A tyrosine on a short helical stretch marked the middle of the site on the target, a bacterial cupin. A proline and a pair of phenylalanines extended this nonpolar surface, and charged residues flanked it. The designs were 70-residue minibinders that faced the site with two helices. All structures and outcomes described here were computed, and none was measured.

Target sequence: MPDWRRRLGLEAHPEGGFFRRTYTSPHVTHTAGGPRPTATSIHYLLTRDEPRGRLHRNRSDILHFLLDGGPVEYVTVTSDGVLERVTLRAGDRHFLAVPGQVWKASQLVGDATHALVAEVVTPGFDYADHRFAVGEDFAHLPALRAELAPFLP

Starting binder: MGPPKTPEERYPAEDNLAEAERMYRNLKRRIEEAARRPLSPLDESDDEIDRAVLRHLERQIERLRRRLAQ

Folding the sequences together gives this model.
Amino acid sequence: MPDWRRRLGLEAHPEGGFFRRTYTSPHVTHTAGGPRPTATSIHYLLTRDEPRGRLHRNRSDILHFLLDGGPVEYVTVTSDGVLERVTLRAGDRHFLAVPGQVWKASQLVGDATHALVAEVVTPGFDYADHRFAVGEDFAHLPALRAELAPFLP
Amino acid sequence: MGPPKTPEERYPAEDNLAEAERMYRNLKRRIEEAARRPLSPLDESDDEIDRAVLRHLERQIERLRRRLAQ
């Protein structure tokens, strides 16, 4: 496994895994939460020691591009409670768009040692737009809550 | 030796500190705003998570500041 943490200067992310911001657009758009860059990007890394990204949602869209490693599975849940699973895998699927307000989590699957992903957030990332899921968000859907348990506190 | 570093190549620790500080400020503001009103049980769960993340960011900021002070 390449030492992406050191090579790319990645730090622990509150969601799990490691990240570093790589781009902040100088262009601005206006959102309900205030002005934002039109786009921001990060490198995001999961490893065997940090194999999951916790369930969260963002006001903005998040575009995911598999750069190295994998497979990595994304778990998404719409506001209507529809759960989907999508796996990014080298040579097969390298891209996933998660629309704003959709819950998202991620995990290494199979024999993966790591997954390095570029993420683009548009409108650009601001933590004010971000919210971690808690079990109470799914109290009305207990089977779904149970399925999501690995990605909750 | 290579050419002079570009902004994207210099000092990952400085960039990471700025990012952590930005997240910290936004999160602290959210916690303070929530403290000004009565919290529902769901809001209490959210507040607990936000405070745990805030403590994580505090430790990360302290570590990065020490690294940069060397």

That tyrosine was the target's Tyr127. Each round made substitutions in the running best, initially the starting binder, and they were carried forward only if the variant ranked higher.

Round 1 made Gln60Glu in the binder's second helix, where the glutamine hydrogen-bonded to the backbone of target Ala12. Carrying Gln60Glu, the binder was predicted to be far weaker than the running best. It could not be placed reliably on the target. Glutamate lacks the amide that lets glutamine donate a hydrogen bond, and its charge may also have repelled target Glu11.

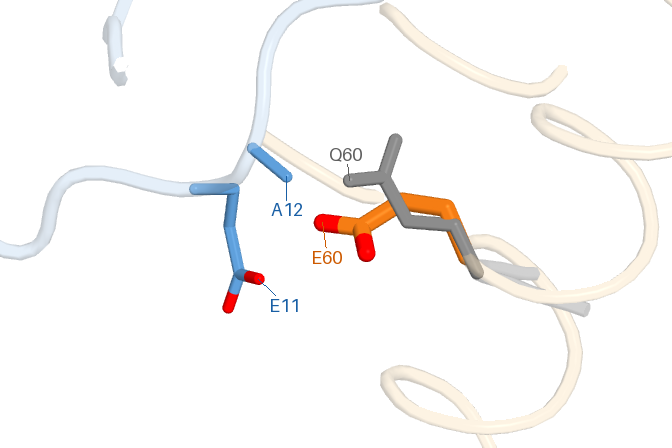
Gln60Glu, overlaid on the earlier pose near target Glu11 and Ala12, with the old side chain gray, the new one orange and target residues blue. Throughout, dashed lines are the polar contacts of just the one model drawn; the discussion ignores those that don't recur across predictions.

Round 2 combined Asp15Glu, Asn26Ala and Arg30Ala in the first helix. Asp15 formed a salt bridge with target Arg20, while Asn26 hydrogen-bonded to target Asp126 and Arg30 to the backbone of target His130. The prediction was that these left the binder holding the target less tightly. No dependable pose emerged, and the loss could not be assigned to any one substitution.

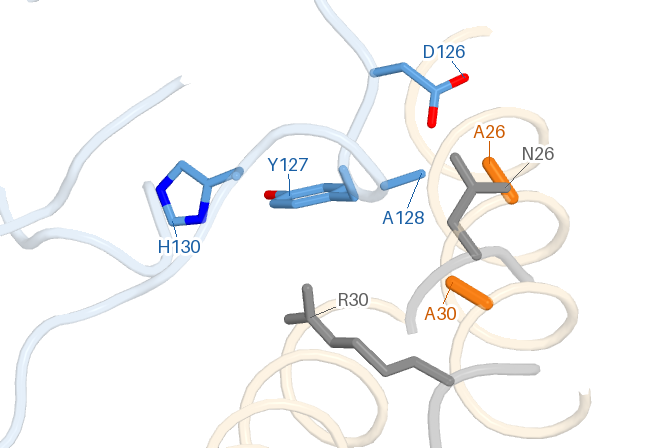
Asn26Ala and Arg30Ala beside target Asp126, Tyr127, Ala128 and His130.

Round 3 made Pro12Ala in the first helix, where the proline rested against target Gly9 and Arg20. The computed call was that binding rose sharply, and this variant became the running best. The alanine still touched Arg20, although binder Arg67 lost its salt bridge to target Glu11. The contacts did not explain the gain. Alanine may have steadied the helix, since it has the backbone NH that proline lacks.

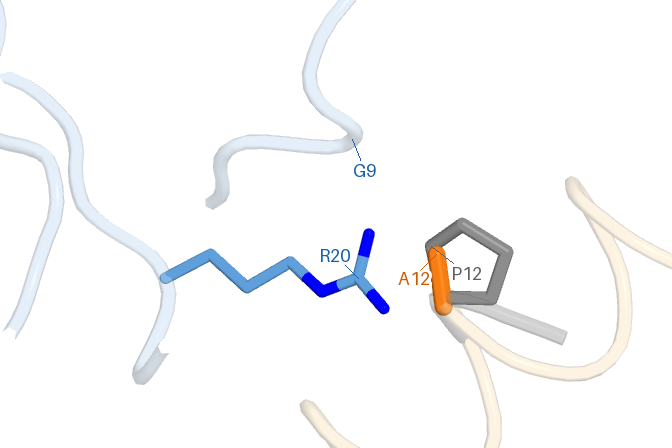
Pro12Ala beside target Gly9 and Arg20.

Round 4 paired Glu19Leu with Pro41Ile. Glu19, in the first helix, lay against target Phe19 and formed a salt bridge with target Arg21; Pro41, in the second, had no lasting target contact. Modeling suggested that the binder lost much of its affinity. Its placement became uncertain. Leucine cannot pair with arginine, which offered a likely reason, though Pro41Ile may have contributed.

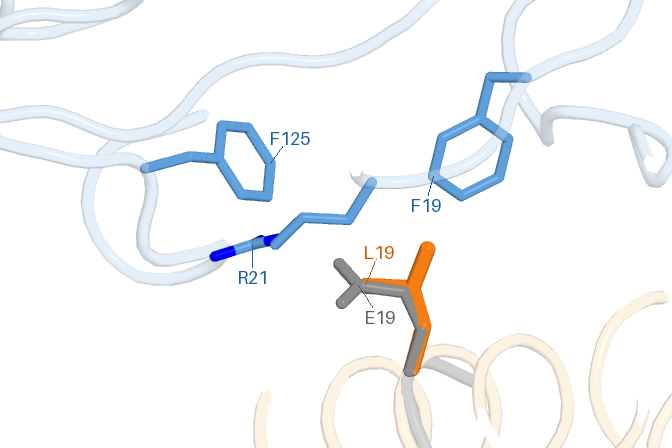
Glu19Leu, overlaid on the earlier pose near target Phe19, Arg21 and Phe125.

Round 5 combined Tyr11Asn, Glu19Ile and Val53Tyr. Tyr11 grazed target Arg20, Glu19 engaged target Phe19 and Arg21, and Val53, in the second helix, sat against target Pro14 and Phe132. Put simply, this binder was expected to stick far less tightly. No clear binding arrangement was found. The salt bridge was again impossible, and tyrosine may have been too large for the valine's space.

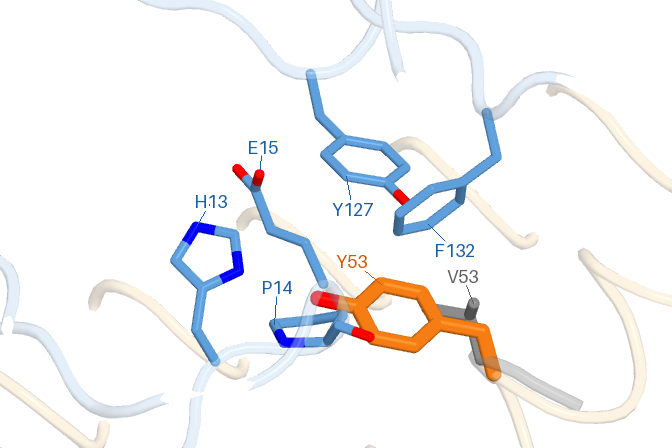
Val53Tyr, overlaid on the earlier pose near target Pro14, Tyr127 and Phe132.

Round 6 made Asn16Trp, Ile49Tyr and Arg63Lys. Asn16, in the first helix, hydrogen-bonded to the backbone of target Gly9 and touched target Glu11. In the second, Ile49 met target Phe132, Val134 and Pro153, and Arg63 formed a salt bridge with Glu11. Against the running best, the variant was predicted to be far worse. Its contacts could not be trusted, but either new aromatic ring might have crowded the interface.

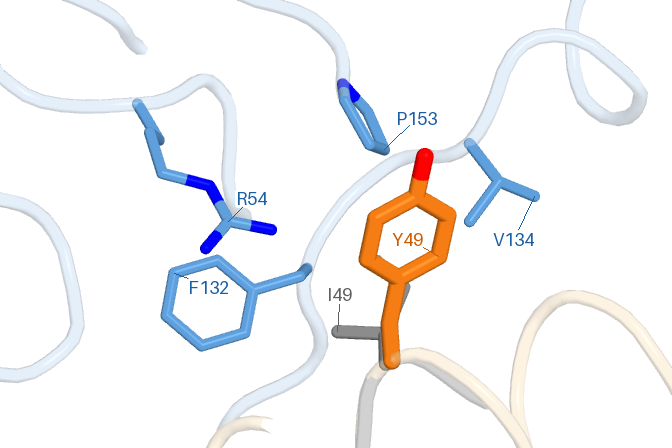
Ile49Tyr, overlaid on the earlier pose near target Arg54, Phe132, Val134 and Pro153.

Round 7 combined Asn16Ile, Arg30His and Asp46Asn. Asn16 and Arg30 bonded to the target backbone at Gly9 and His130, respectively, and Asp46, in the second helix, paired with target Arg131 while lying near target Asp137. With these substitutions, the modeled binder was far weaker than the running best. It had no reliable pose. Each substitution disturbed a polar contact, so any could have been responsible.

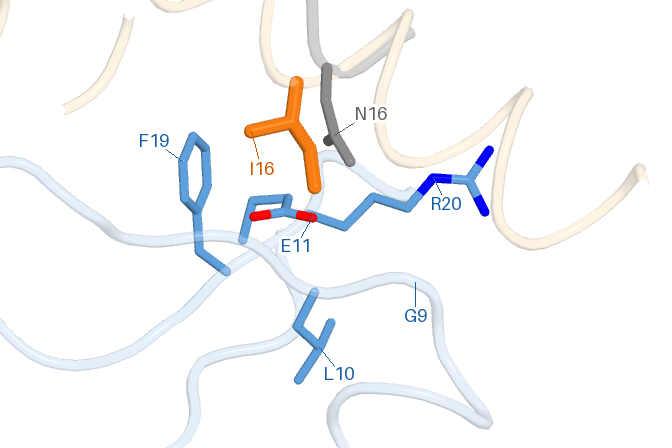
Asn16Ile near target Gly9, Glu11, Phe19 and Arg20.

Round 8 made Arg30Glu, Leu42Lys and Val53Ala. Arg30 touched target Tyr127 besides bonding to His130, Leu42 in the second helix lay against target Glu136, and Val53 covered target Pro14 and Phe132. By prediction, the trio left the binder attached far less tightly. The model gave no firm placement. Plausible costs included reversing the arginine's charge and shrinking the valine's nonpolar surface.

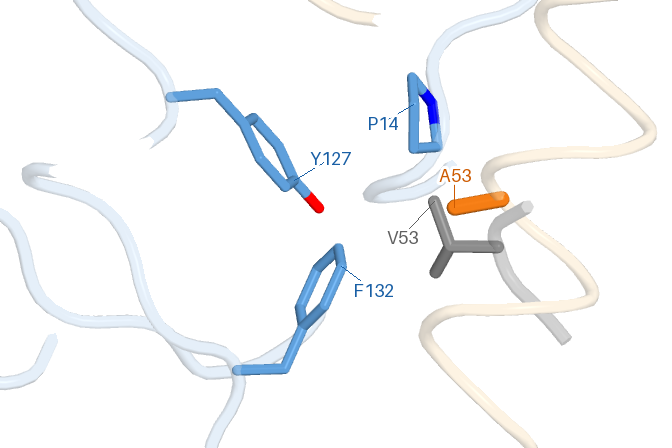
Val53Ala near target Pro14, Tyr127 and Phe132.

Round 9 combined Asn26His, Val53Ala and Leu64Gln. Asn26 bonded to target Asp126, Val53 met target Pro14 and Phe132, and Leu64 only brushed target Glu11. The model's call was that binding fell steeply. The pose was again unresolved. Sharing Val53Ala with the previous round made lost nonpolar packing a suspect, but neither round isolated it.

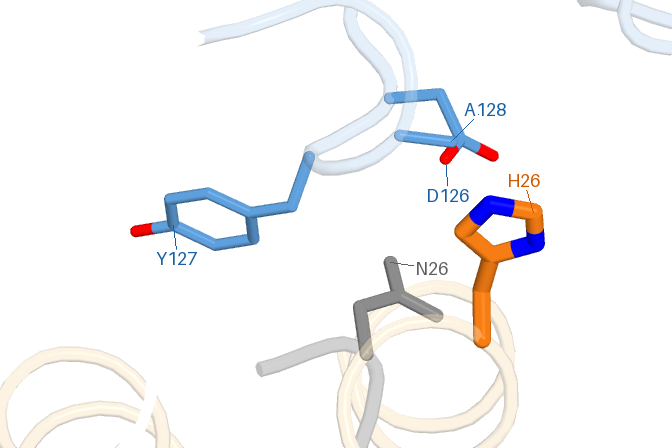
Asn26His near target Asp126, Tyr127 and Ala128.

Round 10 paired Asn26Ala with Ser45Ala. Asn26 hydrogen-bonded to target Asp126, while Ser45, in the second helix, bonded to target Glu136 and touched target Val134. Modeling suggested a large gain in affinity, and the variant became the running best. Ala26 now rested on target Tyr127, and Ala45 kept the Val134 contact. Elsewhere, binder Ala12 reached target Gly9, binder Met23 reached target Phe19, and binder Arg30 bonded to the backbone of target Ala128.

Exposed hydrogen bonds often earn little because water competes for them, and small, helix-favoring alanines may have let the binder sit closer. The credit belonged to the pair. In hindsight, Asn26Ala seemed an unlikely cause of the loss in round 2.

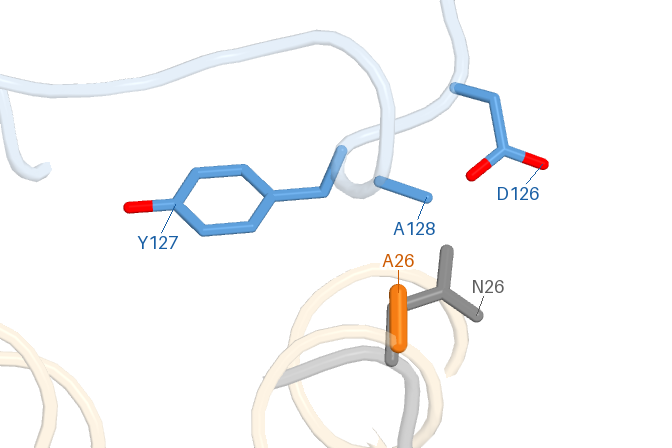
Asn26Ala near target Asp126, Tyr127 and Ala128.

Round 11 made Arg22Tyr, Arg30Val and Leu42Tyr. Arg22 sat near the like charge of target Arg21, Arg30 bonded to the target backbone at Tyr127, Ala128 and His130, and Leu42 touched target Glu136. In short, the binder was predicted to stick far less tightly. Tyr22 hydrogen-bonded to target Asp126, and Tyr42 to target Arg131 and Asp137, but Val30 merely touched Ala128. The new bonds apparently failed to make up for the arginine's hold on the backbone.

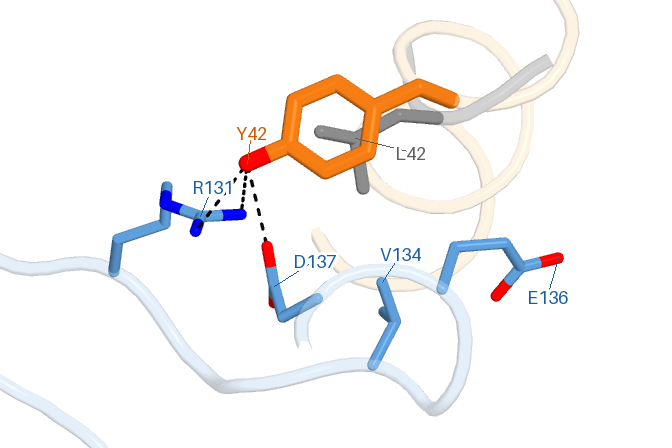
Leu42Tyr among target Arg131, Val134, Glu136 and Asp137.

Round 12 paired Tyr11Glu with Glu19Gln. Tyr11 skimmed target Arg20, and Glu19 lay against target Phe19 and Arg21, forming a salt bridge with the latter. Compared with the running best, computed binding was far worse. Binder position 11 lost steady contact, Gln19 only grazed target Arg21 and Phe125, and binder Met23 left Phe19. Glutamine has nearly glutamate's shape, so the missing charge was the likeliest cause, though Tyr11Glu was not excluded.

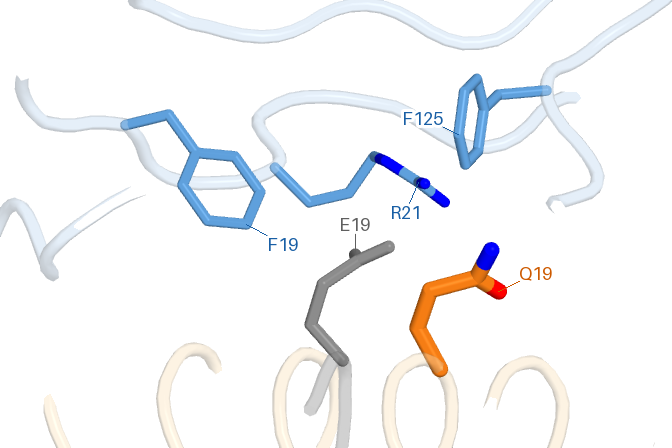
Glu19Gln near target Phe19, Arg21 and Phe125.

Round 13 made Gly2Asp and His56Lys. Gly2 lay in a loop without regular target contact, and His56, in the second helix, touched target Pro14. Carrying both, the binder was predicted to be about as strong as the running best, so neither was kept. Neither new side chain held a target contact, suggesting that the histidine had contributed little.

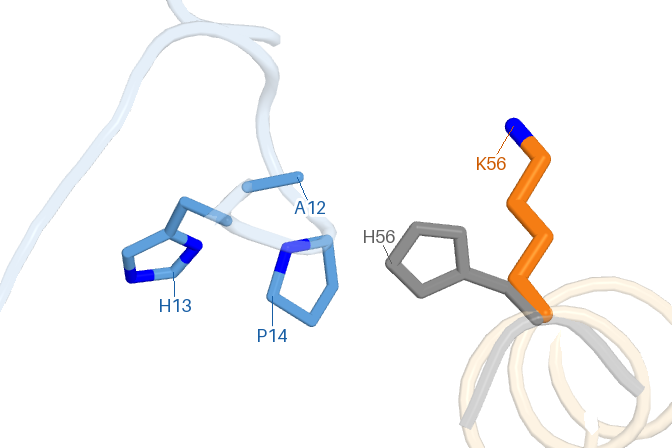
His56Lys near target Ala12, His13 and Pro14.

Round 14 combined Tyr11Asp, Asp46Tyr and His56Lys. Tyr11 brushed target Arg20, His56 touched target Pro14, and Asp46 paired with target Arg131 but sat near the negative charge of target Asp137. According to the prediction, these left the binder holding the target more tightly, and all three entered the running best. Tyr46 lay against target Arg131, Val134 and Asp137 and hydrogen-bonded to Asp137, while binder Asp50 took over the salt bridge to Arg131.

Asp11 still only brushed Arg20, and Lys56 had no lasting contact. The tyrosine therefore offered the readiest explanation, trading repulsion for packing, but it was not tested alone.

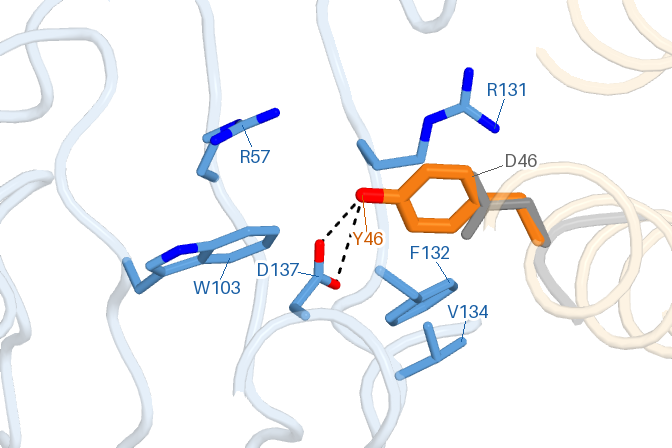
Asp46Tyr among target Arg131, Phe132, Val134 and Asp137.

Round 15 paired Asn16Tyr with Arg30Ile. Both original residues bonded to the target backbone, Asn16 at Gly9 and Arg30 at Tyr127, Ala128 and His130. The computed call was that binding went down. Tyr16 touched target Glu11 and Phe19 and bonded to the backbone of target Ala12, but Ile30 scarcely reached Ala128, and binder Gln60 lost hold of Glu11. Isoleucine's inability to make the arginine's hydrogen bonds probably mattered, and the tyrosine may have displaced its neighbors.

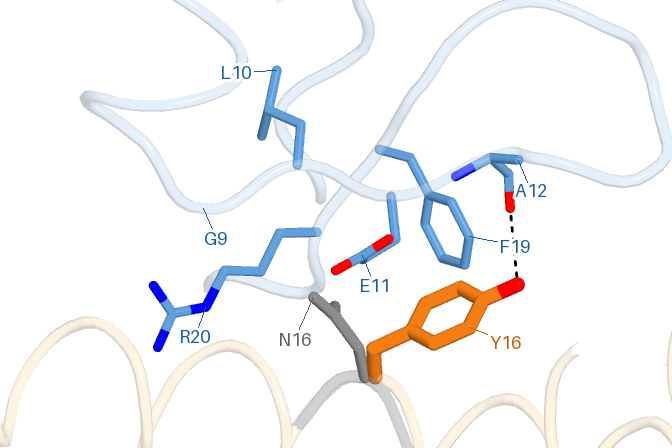
Asn16Tyr near target Gly9, Glu11, Ala12 and Phe19.

Round 16 made Asn16Arg, Glu19Trp and Leu42His. Asn16 met target Gly9 and Glu11, Glu19 engaged target Phe19 and Arg21, and Leu42 lay on target Glu136 and Asp137. Modeling suggested a large loss of affinity. Arg16 added a salt bridge to Glu11, Trp19 reached target Phe125, and His42 bonded to Asp137. However, the Arg21 salt bridge vanished, Arg16 approached the like charge of target Arg20, and binder Ala12 and Met23 lost packing. Those costs presumably outweighed the additions.

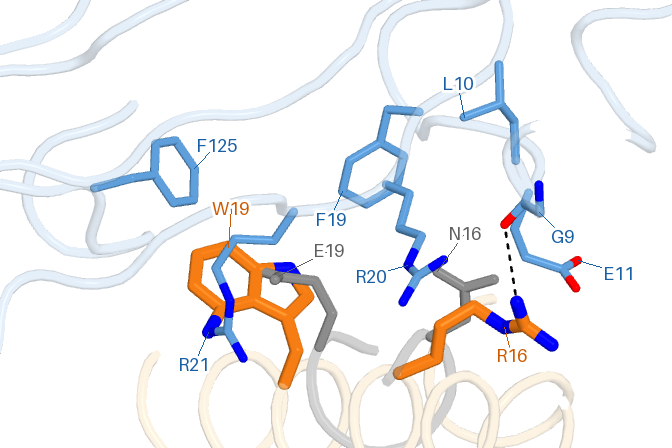
Asn16Arg and Glu19Trp near target Glu11, Phe19, Arg20, Arg21 and Phe125.

Round 17 made Leu27Gly in the first helix, where the leucine leaned on target Tyr127. Put simply, the binder was expected to stick about as before, and the running best stood. The glycine hardly reached the ring. Binder Met23 and Ala26, which also covered it, may have made the leucine dispensable.

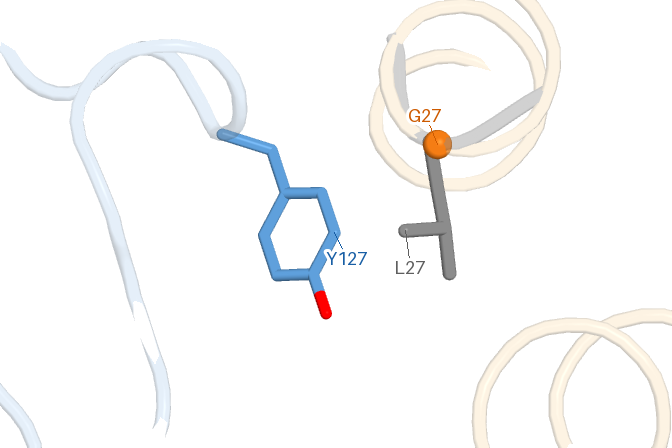
Leu27Gly beside target Tyr127.

Round 18 made Ala45Leu, where the alanine touched target Val134 and Glu136. Set against the running best, predicted binding was about equal, and the substitution was not kept. Leucine met the same partners, while binder Leu42 lost target Asp137 and binder Ile49 lost target Pro153. The position seemed to accept bulk without net benefit.

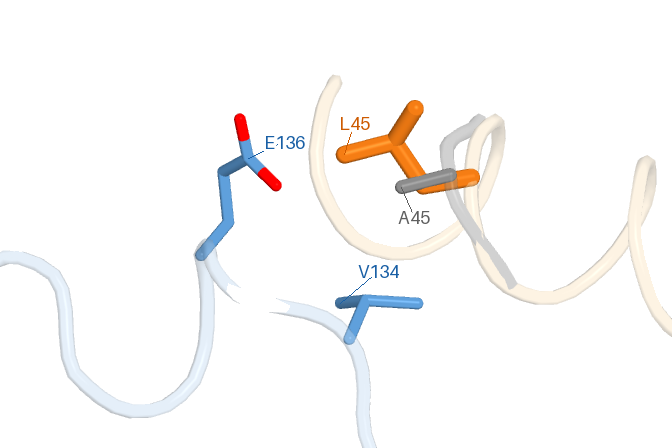
Ala45Leu beside target Val134 and Glu136.

Round 19 made Ile49Met, where the isoleucine sat against target Phe132 and Pro153. Carrying Ile49Met, the modeled binder was little different from the running best, which stayed in place. Methionine kept those contacts and also reached target Arg54 and Val134. Its longer reach may have been offset by the cost of ordering a flexible side chain.

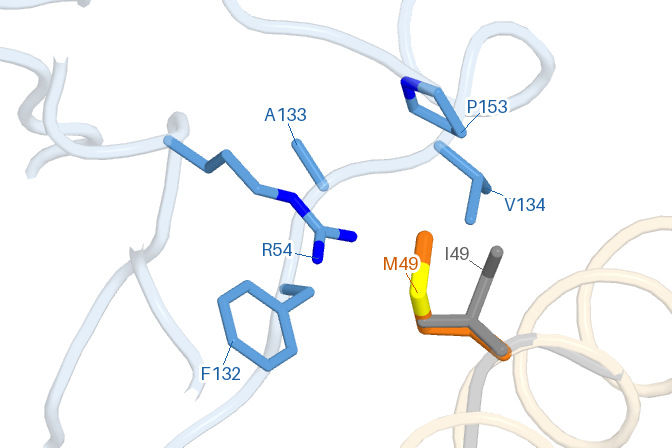
Ile49Met among target Arg54, Phe132, Val134 and Pro153.

The best design overall was that of round 14, predicted to bind far better than the start. It carried Tyr11Asp, Pro12Ala, Asn26Ala, Ser45Ala, Asp46Tyr and His56Lys, and its interface was modeled with confidence.

Final binder: MGPPKTPEERDAAEDNLAEAERMYRALKRRIEEAARRPLSPLDEAYDEIDRAVLRKLERQIERLRRRLAQ

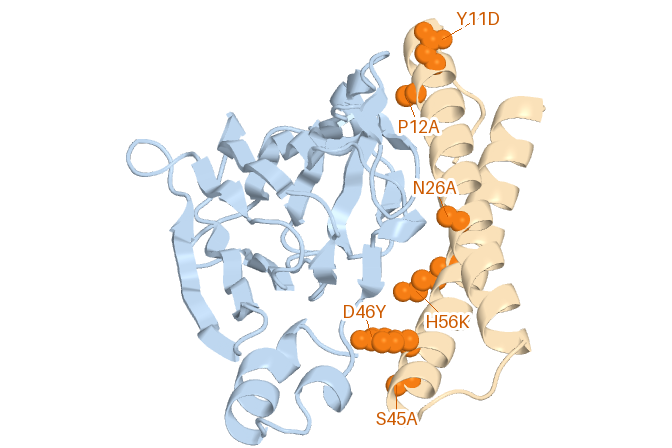
The whole final complex, with the target pale blue, the binder pale orange and side chains that differ from the start as orange spheres.

Taken together, the predictions favored a binder with a compact nonpolar center and well-placed polar anchors. Binder Met23, Ala26, Ile49 and Val53 covered the surface formed by target Pro14, Phe19, Tyr127 and Phe132. Around them, the preferred anchors were glutamate at binder position 19 for target Arg21, arginine at 30 for the target backbone at Tyr127, Ala128 and His130, and neutral amides at 16 and 60 for the backbone of target Gly9 and Ala12. Every variant that replaced one of these anchors ranked lower, although only Gln60 was replaced alone. Binder Asp15, Asp50 and Arg63 supplied further salt bridges.

The predictions also favored alanine over proline at binder position 12, alanines at 26 and 45 as a pair and, less certainly, tyrosine at 46. They tolerated glycine at 27, leucine at 45, methionine at 49 and lysine at 56. They argued against a negative charge at 60, against giving up an anchor for bulkier or more nonpolar packing and, on the evidence of combined substitutions only, against either shrinking or greatly enlarging Val53.